Reading a Binder's Interface, One Replacement at a Time

Picture a greasy isoleucine halfway along a helix, with a lysine nearby on one side and a tyrosine on the other. What should a small protein place against it, and what should it place around the edges? The target is a glycosyl transferase family 1 domain-containing protein from Lactococcus. The binder is a 69-residue minibinder built from three helices. Every structure and every outcome below was computed; none was measured.

The target's sequence: MKKITFAVGDLRMGGSMRVQSVIANNLNRKKFDITFFSMRKVESYFHVEPEIIFAKNAMTHSQFRSILIKTGIQKYILRQSVDMTVIPNPSMIKDLVDYVKENNIETVVLVEQWAVVAQELKEQLPDVKLISWLHFNVTMYKTFLYGKSYSRLVNSYKYSDLICVLTEEDRLTLNGMGLEKVRVMHNPLTIESHTEKANLKSNKISFVGRIDYHTKGLDYLLDIAEELDDNWSIQVAGKGLFFEEKRFAYEIKKRKLNKKIQWHGAKSGNDLKKHFQDSSIFISTSRFEGFPLVFAEAMSFGLPVIAMKNSGSAEVLNKGEYGVLVKQGDVAEFVVKLKQFQNSPDLKTKYGKLSKERSDMFSVEKIISIWEEILQ

The starting binder's sequence: GITADELFEYMFDSFEEFLAEKLAEHPEGEFTPEELDEVLNEFTDLFNEFLDENEIDHEDEMEEMFIGP

A model of the two together, with the target as the first chain:
């Protein structure tokens, strides 16, 4: 059996952490001996079959809370460019190196922030295969995730034996930097296989995502809602931070959109499945998406998709082959396309079938097959 | 107890007051980057003590607010 370790920050609640858990749980345990190596000693939110090893010098509760307080003030009061994730320190790097040597680990998958220290790891572990697994679009790292450590991350790419990115656009970007060992790794569809279907005769439009006013383009969603006929509604499933939710609720009330936008809070499990089954169209107004899991979930119910174009939506919809991509920020075009679908059972049926076809390409089985090829 | 929203408002307001006091004491009326970092670290330590003394635990909400994409 090949010994593989996934080096992670932690496995708390998050879309990327769900993907990490799903992949690790579905790898062939007769071929691969899988462990997680975690920077933080905290309980996993997700069920994981592999053992979780905690760094000997894992962050204390107090240390992590201090970082949260400092980062929040730096970002929101001081308006500074900050790293929005914790970079492994020298003690954690040493802990991973010692673990890898003591347990004869053959491959280390450097999840997200661990990629920043690939040089240090390769220098101490020259015979260990290093795979960097990036969960954000590479262009977002400079503006969102790595305010101070971006150049260090970029310099680290050449020390990975393979870099897994979310999109073809990201692969081409890294190729432009002279990096050839780059592979596109889509997120797997994490919903269980099912035969349930959307109600394409419904006058309910699905919107699912975190309530993040700028990132999810809730300003665009509100503008679209103002143009809806009275017999249609957008069903919003999601929650967010206090300020984001307060702003969204205020705008719904101010614009008198209470009947056109029905906001339900977060939905998961069977409640989310019912939400998709009750809808006829799935929309996304996001300015930014990495690889939006929720698109694949909605598409598996046969929901036609209309989305603002960004790196993630273009990847999932294969540049418009499997759904409608609207120029980012073009609300007028979005409304035109939405009305075309509202008025055409034939369009909804056509794009519903395309959605289902595309979602099958993100099956856990297909994504795992790629991972097992890489990990050999 | 205190809600996450009340805690965040208190933290931000308290820092702004703390910073204003430190600036008023500063001979040039503005900090170098290093001096500002020291002020921030000092406030962070004090605020951690406040959280412990009052047994306040909103870490999940703090993580969502401050350490996210």
């Amino acid at each position: 059996m090949k010994k593989i370790t996934f080096a992670v920050g932690d496995l708390r609640m998050g879309g990327s952490m769900r993907v990490q858990s799903v992949i690790a749980n579905n790898l062939n345990r007769k071929k691969f001996d899988i462990t997680f190596f975690s920077m933080r000693k905290v309980e996993s939110y997700f069920h994981v079959e592999p053992e979780i090893i905690f760094a000997k010098n894992a962050m204390t509760h107090s240390q992590f809370r201090s970082i949260l307080i400092k980062t929040g003030i730096q970002k929101y009061i001081l308006r500074q460019s900050v790293d929005m994730t914790v970079i492994p320190n020298p003690s954690m790097i040493k802990d991973l190196v010692d673990y890898v040597k003591e347990n004869n680990i053959e491959t280390v998958v450097l999840v997200e922030q661990w990629a920043v220290v690939a040089q240090e790891l390769k220098e101490q572990l020259p015979d260990v295969k290093l795979i960097s697994w990036l969960h954000f679009n590479v262009t977002m790292y400079k503006t969102f995730l790595y305010g101070k450590s971006y150049s260090r991350l970029v310099n680290s790419y050449k020390y990975s034996d393979l870099i897994c990115v979310l999109t073809e656009e990201d692969r081409l970007t890294l190729n432009g930097m002279g990096l050839e060992k780059v592979r596109v790794m889509h997120n797997p569809l994490t919903i269980e296989s099912h035969t349930e279907k959307a109600n394409l005769k419904s006058n309910k439009i699905s919107f699912v995502g975190r309530i993040d006013y700028h990132t999810k383009g809730l300003d665009y969603l509100l503008d679209i809602a103002e143009e809806l006929d009275d017999n249609w509604s957008i069903q919003v499933a999601g929650k967010g931070l206090f300020f984001e939710e307060k702003r969204f609720a205020y705008e719904i009330k101010k614009r008198k959109l209470n009947k056109k936008i029905q906001w339900h809070g977060a939905k998961s499990g069977n409640d989310l499945k019912k939400h998709f089954q009750d809808s006829s169209i799935f929309i996304s107004t996001s300015r930014f998406e990495g690889f939006p899991l929720v698109f694949a979930e909605a598409m598996s119910f046969g929901l036609p998709v209309i989305a603002m174009k960004n790196s993630g939506s273009a990847e999932v919809l294969n540049k418009g082959e499997y759904g409608v991509l609207v120029k980012q920020g073009d609300v007028a075009e979005f409304v035109v396309k939405l009305k075309q679908f509202q008025n055409s059972p034939d369009l909804k049926t056509k794009y519903g079938k395309l959605s289902k076809e595309r979602s099958d390409m993100f099956s856990v089985e297909k994504i795992i097959s790629i991972w097992e090829e890489i990990l050999q | 107890g205190i809600t996450a929203d009340e805690l965040f408002e208190y933290m931000f307001d308290s820092f702004e007051e703390f910073l204003a006091e430190k600036l008023a004491e500063h001979p040039e009326g503005e900090f170098t980057p290093e001096e500002l970092d020291e002020v921030l670290n000092e406030f962070t330590d004090l605020f951690n003590e406040f959280l412990d003394e009052n047994e306040i635990d909103h870490e999940d909400e703090m993580e969502e607010m401050f350490i996210g994409p």

That isoleucine is the target's I73. Its helix also offers R65, I69, K70, Y76 and I77. Close by lie two arginines, R12 and R40, and a loop running from K239 to F243. In the starting design, binder residues F15, L40 and F43 all pack against I73. Each trial below changes the parent, meaning the best design so far.

Does L40Y, made together with E63N, hurt the binder's predicted binding? Yes, badly, and the parent stays as it is. L40, on the binder's second helix, rests on the target's K70, I73 and Q74. E63, on the third helix, forms salt bridges with R12 and R40 and packs on F64 and L68. With both replacements, the model no longer places the binder with any confidence. Tyrosine is bulkier and more polar than leucine, and asparagine gives up a charge that faced two arginines. Either could plausibly be at fault, and this trial cannot separate them.

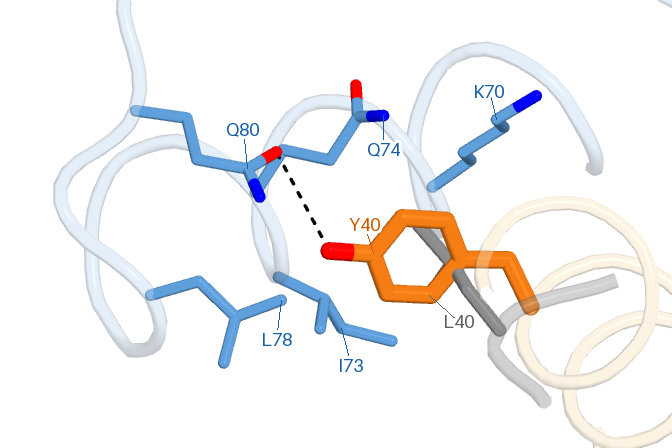
L40Y, with the old side chain in gray, the new one in orange and the target's K70, I73, Q74, L78 and Q80 in blue. Each close-up shows one of several predicted models, with close polar atoms joined by dashes; the text counts only contacts that most of the models share.

Is F12D likely to be harmful to binding? No, it is predicted to be about neutral, so the parent is kept. F12, on the first helix, packs on the target's Y76, I77 and F243, while D12 keeps only I77. The binder's E16 also loses I77, though M11 gains I73 and E59 gains H61. An acid among greasy residues would normally look costly, and the contacts do not fully explain why it isn't here.

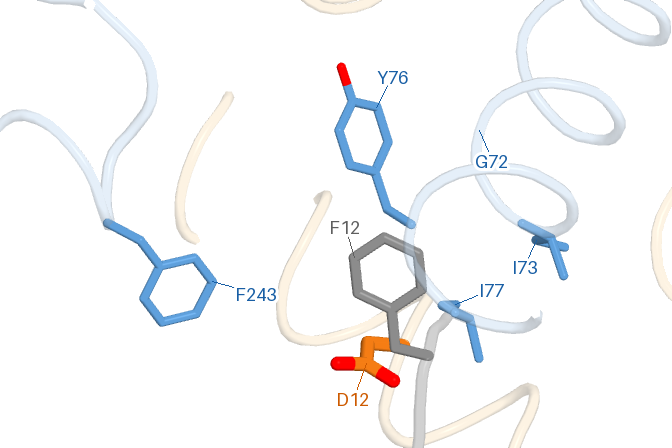
F12D beside the target's G72, I73, Y76, I77 and F243.

Do D5S and F66D together weaken the interaction between the binder and the target? Yes, the modelled interaction weakens greatly, and neither replacement is carried forward. D5, near the start of the first helix, makes only slight contact with the target's F242. F66, on the third helix, packs on G72 and Y76. The variant has no reliable predicted pose. Putting a negative charge where an aromatic ring met Y76 is a likely cause, but D5S came along too, so the blame remains unproven.

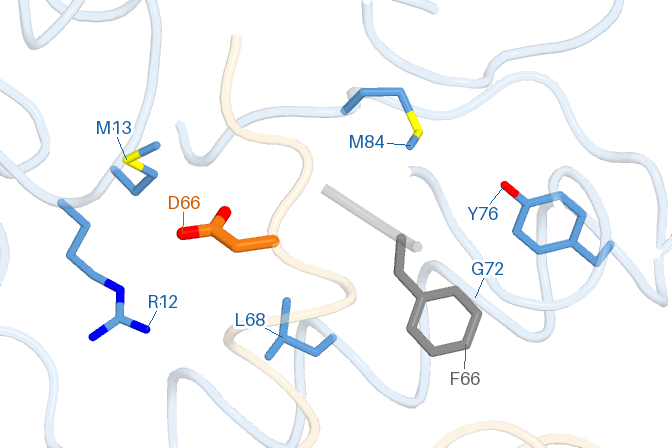
F66D, laid onto the earlier design's pose, near the target's R12, M13, L68, G72, Y76 and M84.

In a hypothetical where the parent acquires F12Y and L19V, which direction would binding move? Downward, most likely, so the parent stands. Y12 keeps I77 but loses Y76 and F243. L19, also on the first helix, only grazed the target's L78, and V19 has no steady contact at all. E16 loses I77 while E59 gains F64. The contacts do not settle the matter: D12 gave up the same two partners at little predicted cost, and the effect of L19V is not isolated.

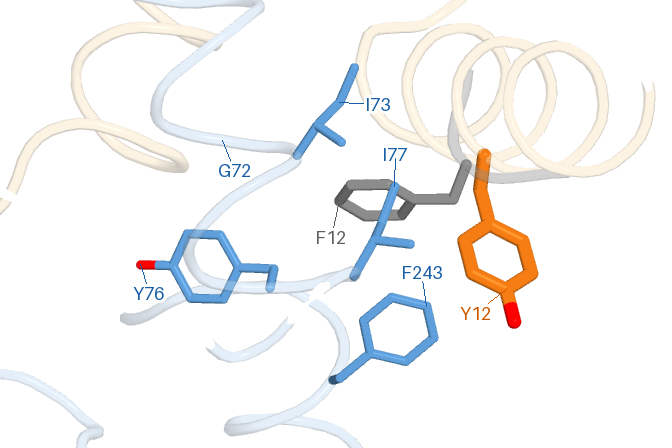
F12Y beside the target's G72, I73, Y76, I77 and F243.

Is the pair F15D and E63F a neutral change as far as predicted binding goes? No, it's strongly detrimental, and the parent is unchanged. F15 sits on the first helix against the target's I73, I77 and L78, a wholly greasy trio. E63 is the acid that bridges R12 and R40. Once both are replaced, no pose can be trusted. A charge at 15 would be poorly matched to those three residues, and a phenylalanine at 63 cannot pair with the arginines, but the two effects arrive together.

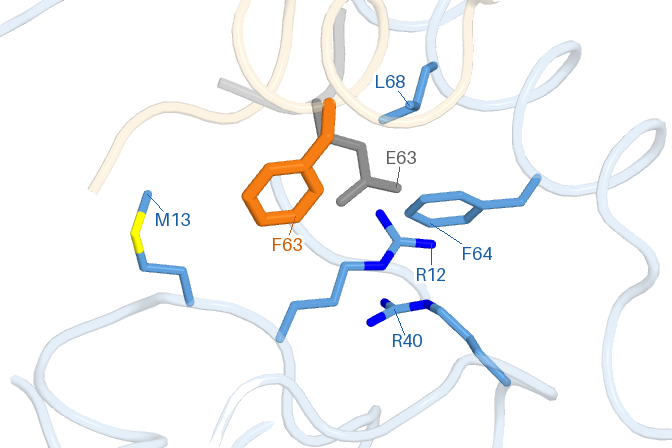
E63F near the target's R12, M13, R40, F64 and L68.

Quick question: does N48D make the binder bind the target better? No, it is predicted to bind worse, and N48 stays in the parent. This second-helix residue hydrogen-bonds to the target's R65 and S66, and its backbone bonds to R65 as well. D48 keeps the backbone bond, adds a salt bridge with R65 and a hydrogen bond to S62, but loses S66. On paper that looks like a fair trade, so the contacts alone do not account for the drop. The lost bond to S66 is one possible reason.

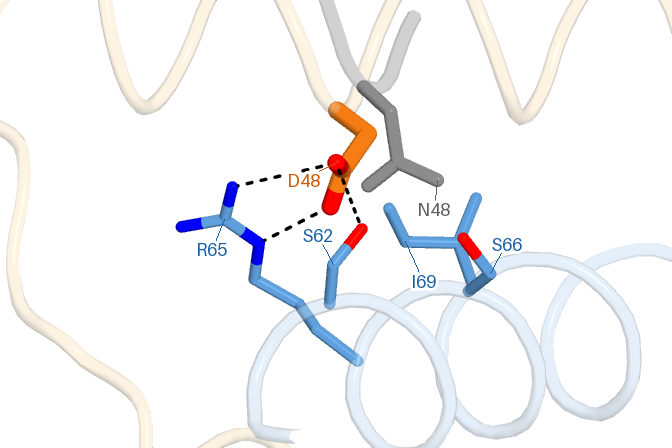
N48D near the target's S62, R65, S66 and I69.

Do L40V and I67M, made together, hurt the binder's binding? No, they are predicted to help, and the pair becomes part of the new parent. V40 still packs on the target's K70 and I73 but lets go of Q74. Position 67 lies in the loop after the third helix, where the binder's isoleucine touched the target's L68, T71 and M84. M67 keeps all three and adds the target's own I67 and T85. Methionine's longer, flexible side chain may be what reaches the extra residues, though the trial does not split the credit.

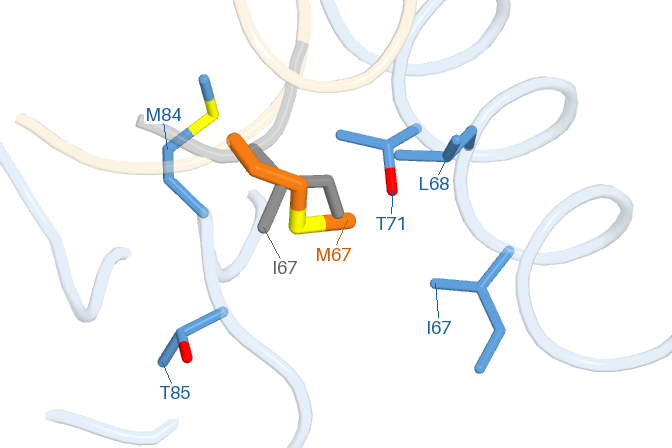
I67M near the target's I67, L68, T71, M84 and T85.

Is M67F likely to be harmful to binding? Yes, likely very harmful, so the parent keeps its methionine. F67 actually touches more of the target, adding F64 and V86 while losing only I67. E59 also gains a salt bridge with R12. What disappears is a backbone-to-backbone hydrogen bond between the binder's G68 and the target's M84. One inference is that a rigid ring fits this spot less well than a flexible chain. Counting neighbors would have misled us here.

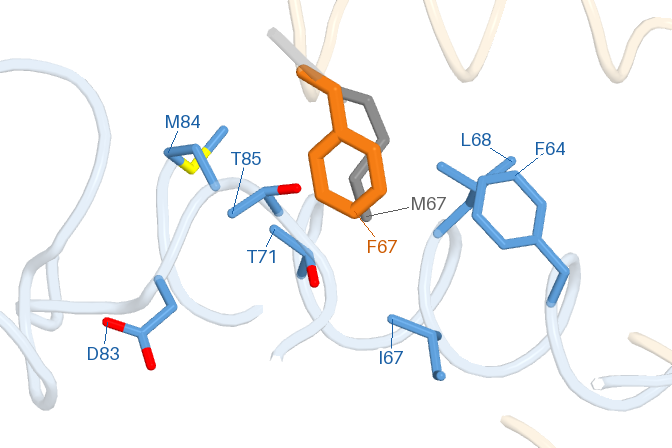
M67F near the target's F64, I67, L68, T71, D83, M84 and T85.

Does D5N weaken the interaction between the binder and the target? No, the modelled interaction tightens, and N5 joins the parent. D5 merely packed on F242. N5 hydrogen-bonds to the backbone of G240 and F242, packs on L241 and F242, and hydrogen-bonds to E245. Nearby, F8 gains L241, and E9 gains F242 and a salt bridge with K246. M62 loses I69 and F66 loses L68. A neutral amide probably suits a place beside the acidic E245 better than another acid does.

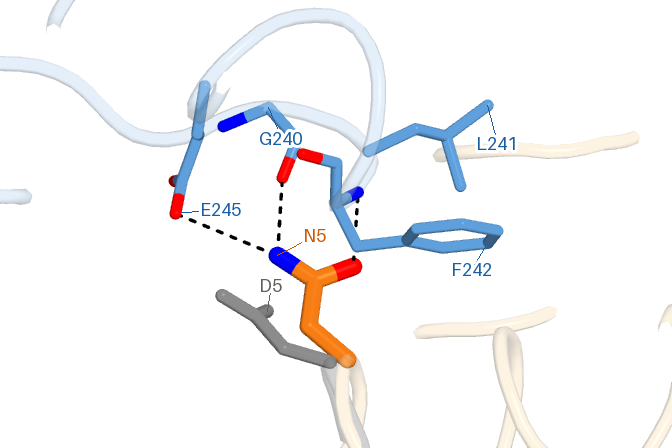
D5N, with the old binder laid onto the new pose, near the target's G240, L241, F242 and E245.

In a hypothetical where the parent acquires M62F and M67F, which direction would binding move? Sharply downward, most likely, so both methionines stay. F62, on the third helix, still packs on the target's L68. F67 holds L68 and M84 but loses T71 and T85. Elsewhere, D37 gains a salt bridge with K70, E59 swaps L68 for H61, F66 gains L68, T44 loses K70, and E64 loses its backbone bond to R210. M67F already did great harm by itself, so it may explain this result; what M62F adds is unknown.

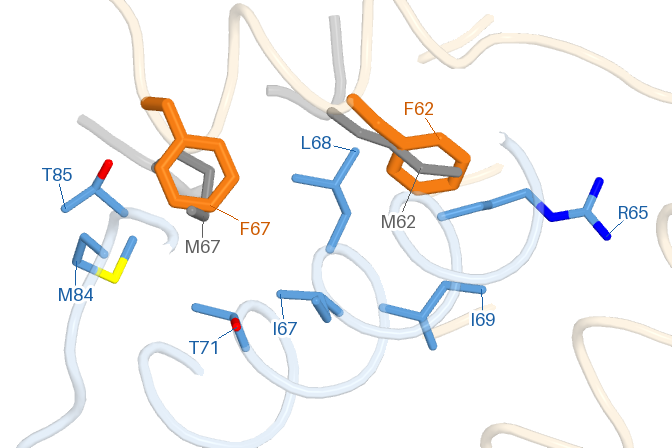
M62F and M67F near the target's R65, I67, L68, I69, T71, M84 and T85.

Is T44V a neutral change as far as binding goes? No, it's predicted to be beneficial, and V44 enters the parent. This second-helix residue packs on the target's S66, I69 and K70 both before and after. D37 gains a salt bridge with K70, and M62 regains I69. Valine has no hydroxyl group to bury, which probably suits contact with the greasy I69.

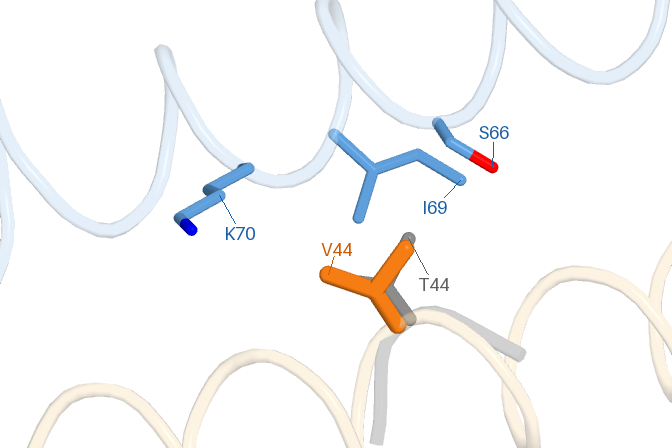
T44V near the target's S66, I69 and K70.

Quick question: do V40L and E63K together make the binder bind the target better? Yes, predicted binding goes up, and both are carried forward. L40 restores contact with I73 and Q74 alongside K70. In this parent, E63 bridged R40 but sat near the like-charged D10. K63 reverses the arrangement, bridging D10 and sitting near R40, while still packing on F64 and L68. F12 also gains I73. Wider greasy contact and a better-matched charge could each contribute, but the trial does not separate them.

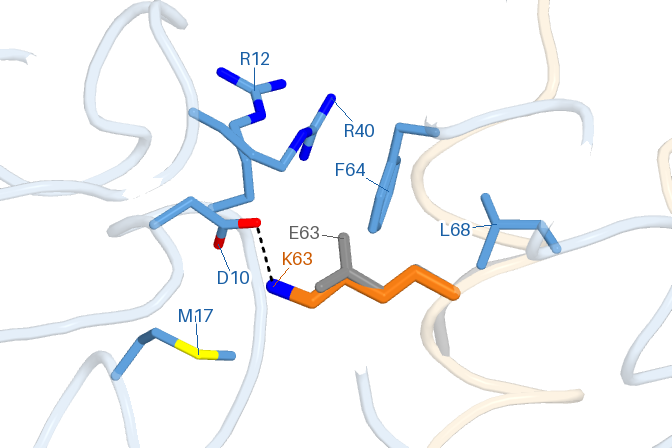
E63K near the target's D10, R12, M17, R40, F64 and L68.

Does K63Q hurt the binder's binding? No, binding is predicted to be essentially unchanged, so the parent keeps K63. Q63 hydrogen-bonds to both D10 and R40 and keeps F64 and L68. M11 gains I73, while M65 loses its backbone bond to Y76. Losing the salt bridge but escaping the like charge of R40 may roughly cancel out.

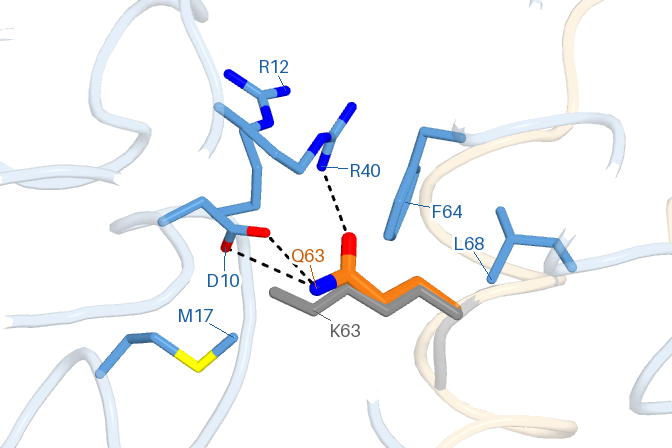
K63Q near the target's D10, R12, M17, R40, F64 and L68.

Is F43Y likely to be harmful to binding? No, likely neutral, and F43 remains. Tyrosine keeps this second-helix residue's packing on I73. F12 loses G72 and I73, and V44 loses I69, with little predicted effect. The added hydroxyl seems to be tolerated here.

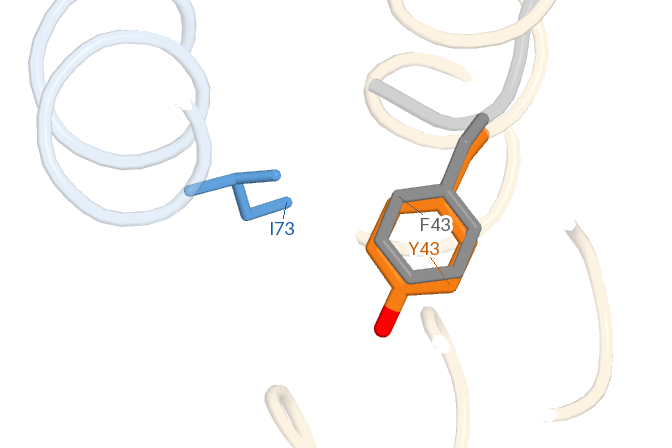
F43Y near the target's I73.

The overall best is therefore the parent that gained V40L and E63K. It is predicted to be far better than the start, from which it differs by D5N, T44V, E63K and I67M; position 40 is leucine once more.

The final binder's sequence: GITANELFEYMFDSFEEFLAEKLAEHPEGEFTPEELDEVLNEFVDLFNEFLDENEIDHEDEMKEMFMGP

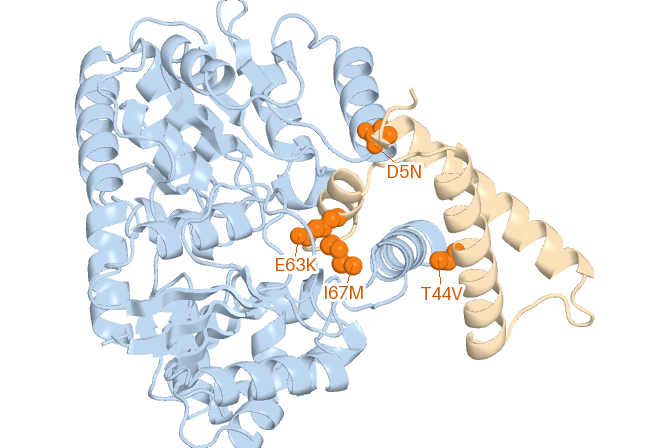
The whole final complex, with the target in pale blue, the binder in pale orange and the side chains that differ from the start as orange spheres.

What does this target want from a binder? The predictions favor a greasy core over I69, I73 and I77, supplied by F15, L40, F43 and V44. Position 40 accepts leucine or valine, while tyrosine appeared only in a failed pair. Position 43 takes phenylalanine or tyrosine. Position 44 favors valine over threonine. Position 12 is less clear: aspartate was neutral there, and tyrosine was worse only alongside L19V.

Around that core, polar residues need to match their partners. Asparagine is favored at 5, beside the 240s loop and E245, and at 48, beside R65 and S66, where aspartate did worse despite its salt bridge. Position 63, between D10 and R40, works with glutamate, lysine or glutamine, so no single charge is essential. At 67, a flexible methionine is favored, and phenylalanine is best avoided. Aspartate at 15 or 66 also looks risky, though each was tried only with a partner. Above all, a longer list of contacts does not guarantee a better prediction.